The target was an aromatic ring hydroxylase, possibly one domain of it.

Target sequence: MIDLDEVRERLKEVFDPEIGINVVDLGLIYVIEETEQGTVHVEMTMTTPGCPAHDTLSQSVEWAAAHATGVSMVYVDVVWDPPWTPECMSEEARAQLRI

Starting antibody, HC and LC, each numbered sequentially along the chain shown: VH: EVKLVESGGGLVKPGGSLKLSCAASGFTFSDYFMSWVRQTPEKRLEWVATINDGGSNVYSLDSVKGRFTFFRDNARNTLYLQMSSLRSEDTAMYFCSRFDPDLSLDYWGQGTLVTVSS VL: DVLMTQTPLSLPVGLGDQASISCRSSQSLLQSGGDNILEWYLQKPGQSPKLLIYKASNRFSGVPDRFSGSGSGTDFTLKISRVEAEDLGVYYCFQAFHLPPTFGGGTKLEIK

Co-folded model of the target and the binder:
């Protein structure tokens, strides 16, 4: 059994390159689940549709999740619904950006 | 005993192609991520790629994307690297290695030499 | 990319002496939960690299106890308490915590 809280902690080590806030606190991670033994599915979004850095960020999320205990396979899906808004951010992240 | 044996290296001109193989034994190949690492003539080590246990996820250097293709055949316990559009800076000893999230690159093959020269 | 800076580049020692090799990373390698995700490798002349230390301080199977790793965050050290002739070669630090994985430039241990 994969500890999904451990996976979430690994994802806090991945930062959006333009905003400089980790993807979890930025509210980009919509779903973290184990779909079968050793397989993690992450559903995430981006702050800006069509940015060419999306593949790099999703690969960093994939790599980070793969380092959690017991993970052998990670699938990351980038989704656009619901669209990201600043209210998705944690209270700490919103305060940091003065929003 | 974990054993990894690379093959397929050789001398090739710029723009050429080579296919490298890594034969694995002594462990359940399909349970492990596998990596390619290269060592330049200056003895610098450079990670090239890692492929997950099923072969569905590939992570690689930006400089080789579009030129190198990474795949594995779990039925044959073999890791592959298809190189194309080779450049002189690709000249290196190419190692395959087993990758573990806790131990990193824990076992390495002996390497196969790729020389790209006009 | 995470830059891994090793010092010294060359380390001449006498047999039986202590040796110490430094590795600095440009980003923290400290994982949530307290592990430092850093490895040390030895490449002996004519051989492939071999894993010595994982997670900064743990000896891999079969590695003699004269090898020890320490450090945290961005500053790491490999120590050899009593250098033997079989320890000669190039030592590399390595991180795969951040993508892309990166190696240090190497430290050549040689007998003076």

Every structure and every binding outcome below was computed from a modelled interface; none was measured.

The first variant carried HC S56Y + LC F97Y + LC P101L. With these swaps, its affinity for the target was predicted to fall. In the parent, HC S56 in CDR-H2 made only slight contact with target M73, while two CDR-L3 residues did more: LC F97 lay against target E13 and LC P101 against target W63. The model could not place the variant reliably, so its new contacts are unknown. One possible reason is bulk, since tyrosine is far larger than the serine it replaced at HC 56.

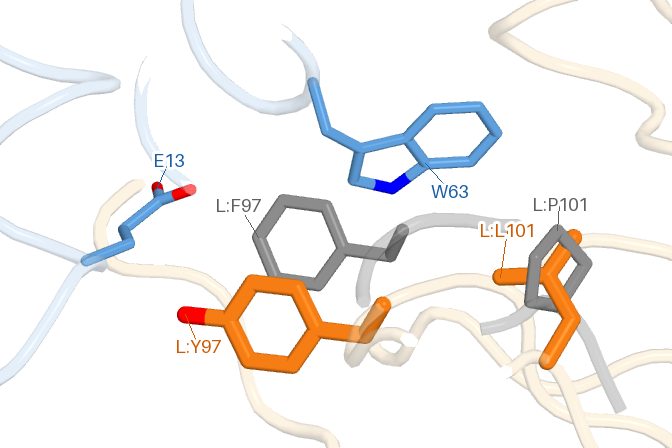
LC F97Y and LC P101L, with the old side chains in gray, the new ones in orange and target residues E13 and W63 in blue. These views use one predicted model apiece and draw its polar contacts as dashes; the text follows the consensus of the predictions, so the two can differ.

The next variant, also built on the starting design, combined HC T50S + HC G54D + LC P101R. Predicted binding to the target was reduced by a wide margin, tentatively. HC T50 in CDR-H2 and LC P101 had both rested on target W63, whereas HC G54 had no lasting contact. Again the modelled pose was too uncertain to read. Arginine at LC 101 put a positive charge where an uncharged proline had met an aromatic ring, which may have been a poor exchange.

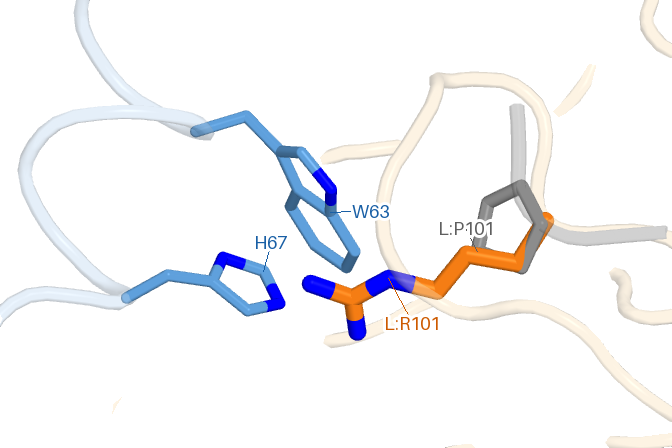
LC P101R laid onto the earlier design's pose, with target residues W63 and H67.

HC D53P + LC G33N came next. The model expected the target to find this variant a tighter partner, by a clear margin, and both swaps were carried forward into the new parent. HC D53 in CDR-H2 had touched target S72, and P53 kept that contact without the negative charge. LC G33 in CDR-L1 had no steady contact before or after the change to asparagine. Elsewhere, HC Y59 gained a hydrogen bond to target E62, which may have contributed to the gain. The two swaps were never separated.

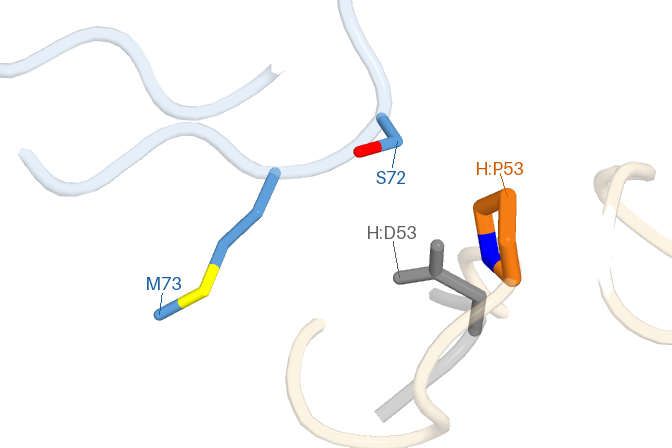
HC D53P beside target residues S72 and M73.

On that parent, a variant was made with HC Y59A + HC F99L + LC A96V. Model output was strongly impaired binding to the target. HC Y59 in CDR-H2 had bonded to target E62 and packed against E62 and W63. HC F99 in CDR-H3 had covered target W63 and H67, and LC A96 in CDR-L3 had used its backbone to bond to W63. No dependable pose emerged for the variant. Alanine's small side chain cannot supply tyrosine's ring or its hydrogen bond, a likely part of the loss.

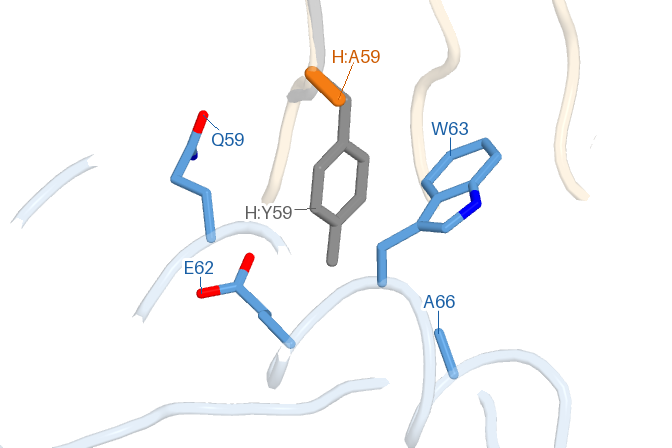
HC Y59A laid onto the earlier design's pose, with target residues Q59, E62, W63 and A66.

Another variant paired HC P53S + HC P101F. Its affinity for the target was predicted to fall, and far. In the parent, HC P53 sat on target S72, and HC P101 in CDR-H3 sat on target H67. The model gave no trustworthy placement for either replacement, so the contacts cannot show whether serine, phenylalanine or the pairing was at fault.

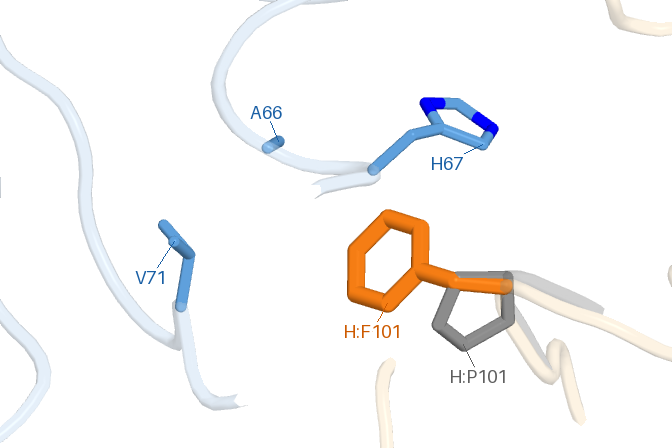
HC P101F laid onto the earlier design's pose, with target residues A66, H67 and V71.

HC V58T + HC F99M + LC L99W followed. Predicted binding to the target was reduced, tentatively. HC V58 in CDR-H2 lost its slight contact with target Q59. HC M99 still reached target W63 but no longer H67. In CDR-L3, LC W99 kept L99's contacts with Q59 and W63 and added S60, and HC W47 also came to rest on W63. Against those gains, HC P101 lost H67 and LC S32 in CDR-L1 lost its hydrogen bond to target E9. Methionine has no aromatic ring, which may have made it a weaker cover for this surface.

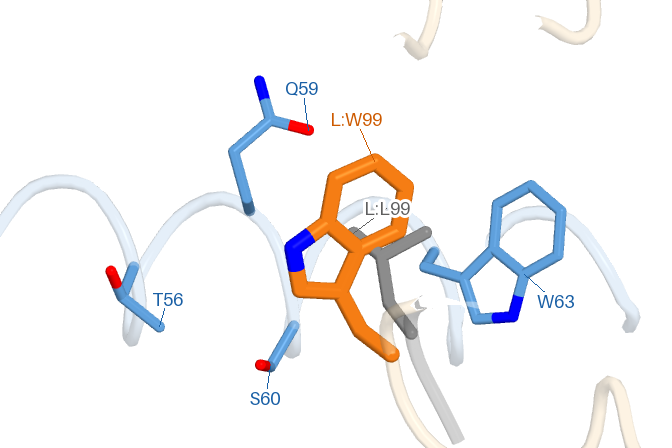
LC L99W with target residues T56, Q59, S60 and W63.

HC P53G + LC F97P was then tried on the same parent. The target was expected to find this variant a much looser partner. HC G53 lost the contact with target S72, and LC P97 gave up target E13 for a glancing touch on W63. Glycine has no side chain with which to replace proline's cover, a plausible part of the cost, though the change at LC 97 came with it.

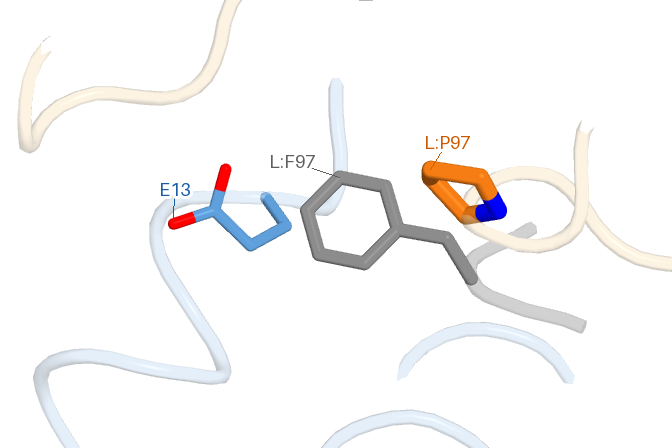
LC F97P with target residue E13.

The next variant brought HC P101F back, now as HC P101F + HC L103Y + LC I37L. Model output was improved binding to the target, by a clear margin, and all three swaps were carried forward. Where HC P101 had touched only target H67, F101 packed against W63, A66 and H67. HC Y103, also in CDR-H3, made no steady contact, and LC L37 in CDR-L1 only brushed H67. HC S56 gained target M73, LC S32 exchanged E9 for a hydrogen bond to R10, and the backbone of LC A96 gained a bond to H67. HC F33 in CDR-H1 lost A66, and HC F99 lost H67. The larger aromatic side chain at HC 101 probably helped, but the same swap had done badly beside P53S, so its companions mattered.

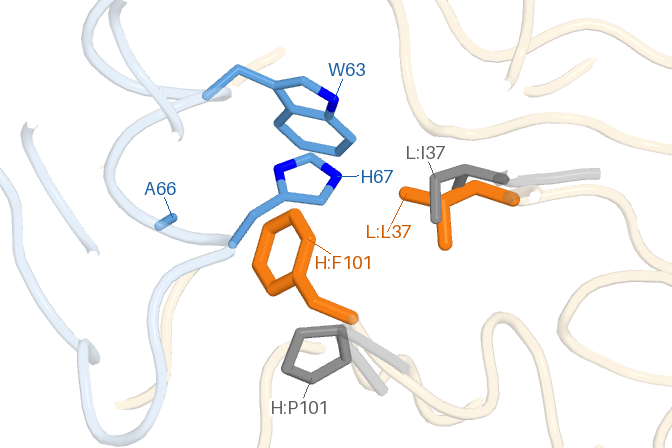
HC P101F and LC I37L with target residues W63, A66 and H67.

On this new parent came HC S56L + HC Y59L + HC F101R. Its affinity for the target was predicted to fall a long way. HC L56 still packed on target M73. HC L59 touched target Q59, E62 and W63 but lost tyrosine's hydrogen bond to E62, which leucine cannot make. HC R101 kept H67 and bonded to the backbone of target A68 and V71, yet left W63 and A66. The hydrogen bonds of LC S32 to R10 and of LC A96 to H67 also disappeared. New polar contacts apparently did not repay what was lost.

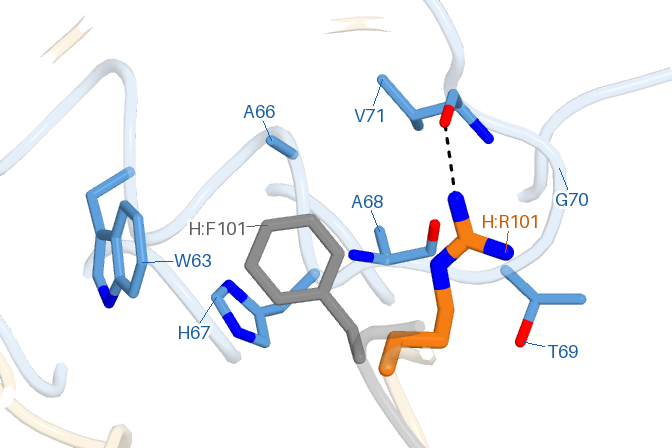
HC F101R with target residues W63, A66, H67, A68, T69, G70 and V71.

HC N52G + HC F101D + LC F60A was the next combination. Predicted binding to the target was reduced by a wide margin, tentatively. HC N52 in CDR-H2 had bonded through its side chain to the backbone of target S72, and glycine could not. HC D101 kept none of F101's contacts. LC 60 in CDR-L2 had no steady contact with either residue. HC F99 regained H67 and HC Y103 bonded to target R10, but HC F33 came away from S72. A small, charged aspartate is a poor stand-in for a large aromatic ring, a likely part of the drop.

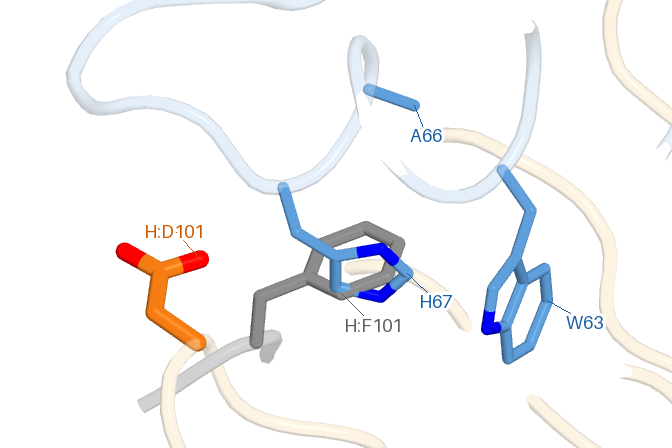
HC F101D with target residues W63, A66 and H67.

A light-chain pair, LC F97Y + LC L99D, was then introduced. The target was expected to find this variant a much looser partner. The local contacts do not explain that: LC Y97 still packed on target E13 and added a hydrogen bond, while LC D99 kept Q59 and W63, added S60 and bonded to Q59. Farther away, HC S56 lost M73 and HC Y59 lost its bond to E62. Aspartate's charge may have suited this partly aromatic surface less well than leucine.

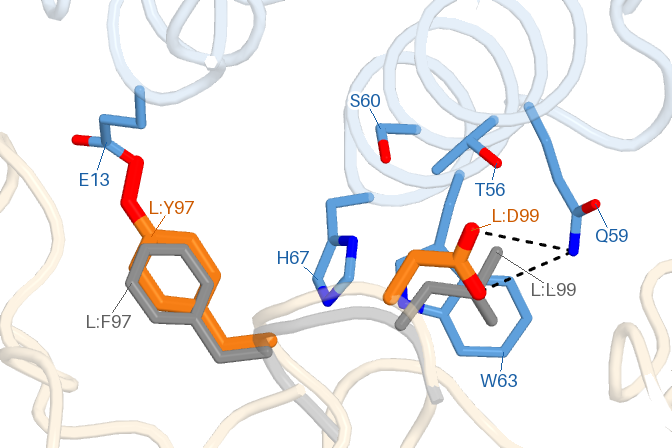
LC L99D and LC F97Y with target residues E13, T56, Q59, S60, W63 and H67.

HC N57Y + HC Y59W + HC F101T returned to the heavy chain. Model output was strongly impaired binding to the target. HC N57 in CDR-H2 had packed on target M73 and bonded to the backbone of V74; Y57 turned to E62 instead. HC W59 kept E62 and W63 and added A66, but lost the hydrogen bond to E62. HC T101 retained only H67. Threonine is much smaller than phenylalanine, which probably explains its narrower contact.

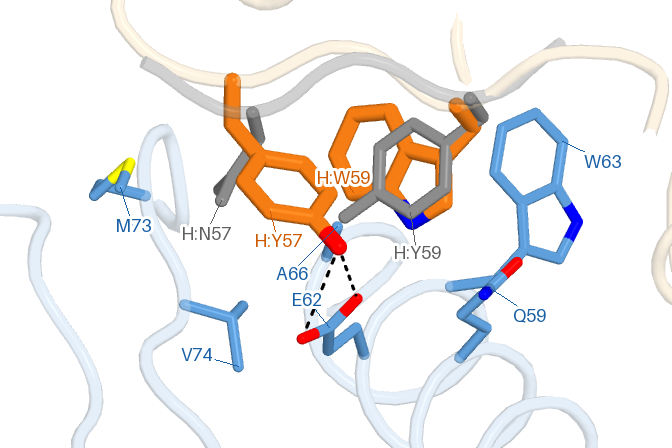
HC Y59W and HC N57Y with target residues Q59, E62, W63, A66, M73 and V74.

HC N57Y appeared again in HC N57Y + HC F101N + LC L37W. Its affinity for the target was predicted to fall sharply. The parent's contacts at HC 57 and HC 101 were those already described, and LC L37 had only grazed target H67. The model settled on no reliable pose. Asparagine at HC 101 is smaller and more polar than phenylalanine, a plausible handicap, but the other swaps may have contributed.

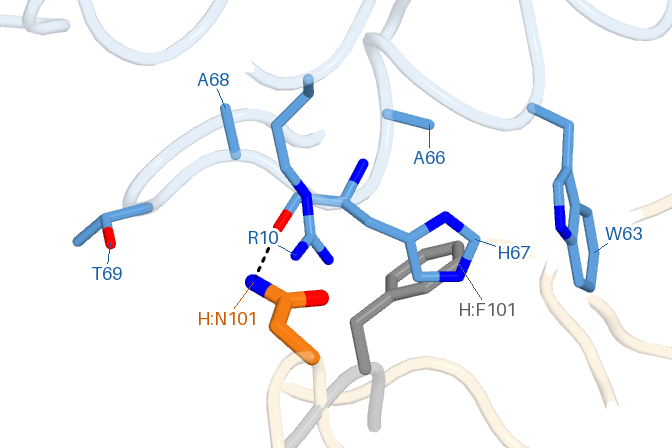
HC F101N with target residues R10, W63, A66, H67, A68 and T69.

HC P53D + HC F101I + LC F60Y restored the original aspartate at HC 53. Predicted binding to the target was reduced by a wide margin, tentatively. HC D53 only just met target S72, and HC I101 held H67 but not W63 or A66. LC Y60 stayed clear of the target. HC N57 turned to E62, while HC F33 lost S72 and HC S56 lost M73. Isoleucine is greasy but not aromatic, so greasiness alone may not have been enough at HC 101.

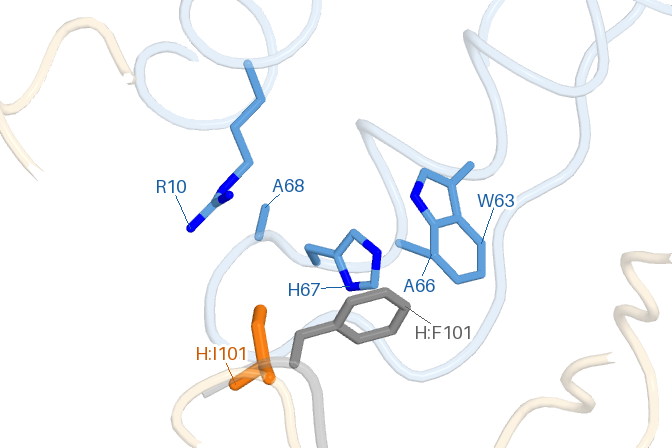
HC F101I with target residues R10, W63, A66, H67 and A68.

HC F33I + HC F101Y + LC L99R was also tested on this parent. The target was expected to find this variant a much looser partner. HC F33 had rested on target S72, HC F101 on W63, A66 and H67, and LC L99 on Q59 and W63. No dependable pose was found. Tyrosine keeps an aromatic ring, so the result cannot be pinned on HC 101; the charge brought by LC R99 is one possible cause.

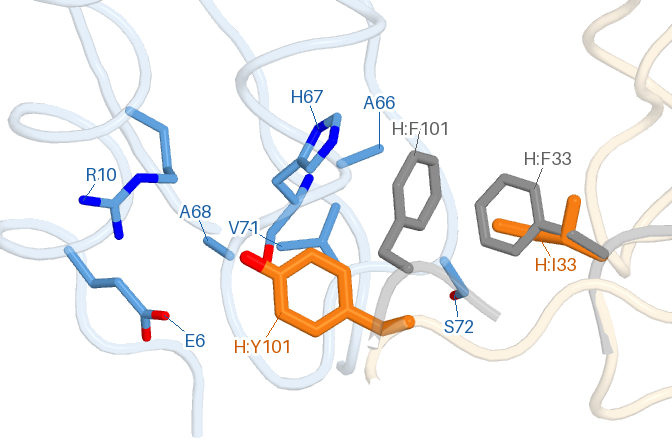
HC F101Y and HC F33I laid onto the earlier design's pose, with target residues E6, R10, A66, H67, A68, V71 and S72.

The best design overall was therefore the one with HC D53P, HC P101F, HC L103Y, LC G33N and LC I37L. It was predicted to bind far better than the starting antibody.

Final antibody, HC and LC: VH: EVKLVESGGGLVKPGGSLKLSCAASGFTFSDYFMSWVRQTPEKRLEWVATINPGGSNVYSLDSVKGRFTFFRDNARNTLYLQMSSLRSEDTAMYFCSRFDFDYSLDYWGQGTLVTVSS VL: DVLMTQTPLSLPVGLGDQASISCRSSQSLLQSNGDNLLEWYLQKPGQSPKLLIYKASNRFSGVPDRFSGSGSGTDFTLKISRVEAEDLGVYYCFQAFHLPPTFGGGTKLEIK

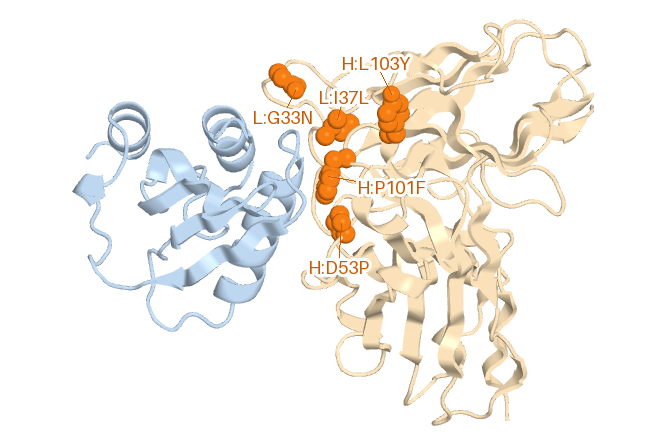
The whole final complex, with the target in pale blue, the binder in pale orange and the side chains that differ from the start as orange spheres.

The predictions favor a binder that covers target W63, A66 and H67 with aromatic and greasy side chains. HC F101 is the centerpiece: arginine, aspartate, threonine, asparagine, isoleucine and tyrosine all appeared there in weaker variants, though always alongside other swaps. HC F99 and LC L99 support it on W63, and no replacement at either position came out ahead. HC Y59 is best kept as tyrosine, which offers both a ring for W63 and a hydrogen bond to E62. Around the edge, the predictions favor proline at HC 53 against S72, and asparagine at HC 52 and HC 57 for bonds to the target's backbone. On the light chain, they favor keeping phenylalanine at 97 near E13 and proline at 101 on W63. What to avoid, on this evidence, is putting charge or small polar groups where the aromatic cluster is covered, or counting new contacts as proof of a gain. Since every variant combined swaps, each of these lessons is a lean, best checked one change at a time.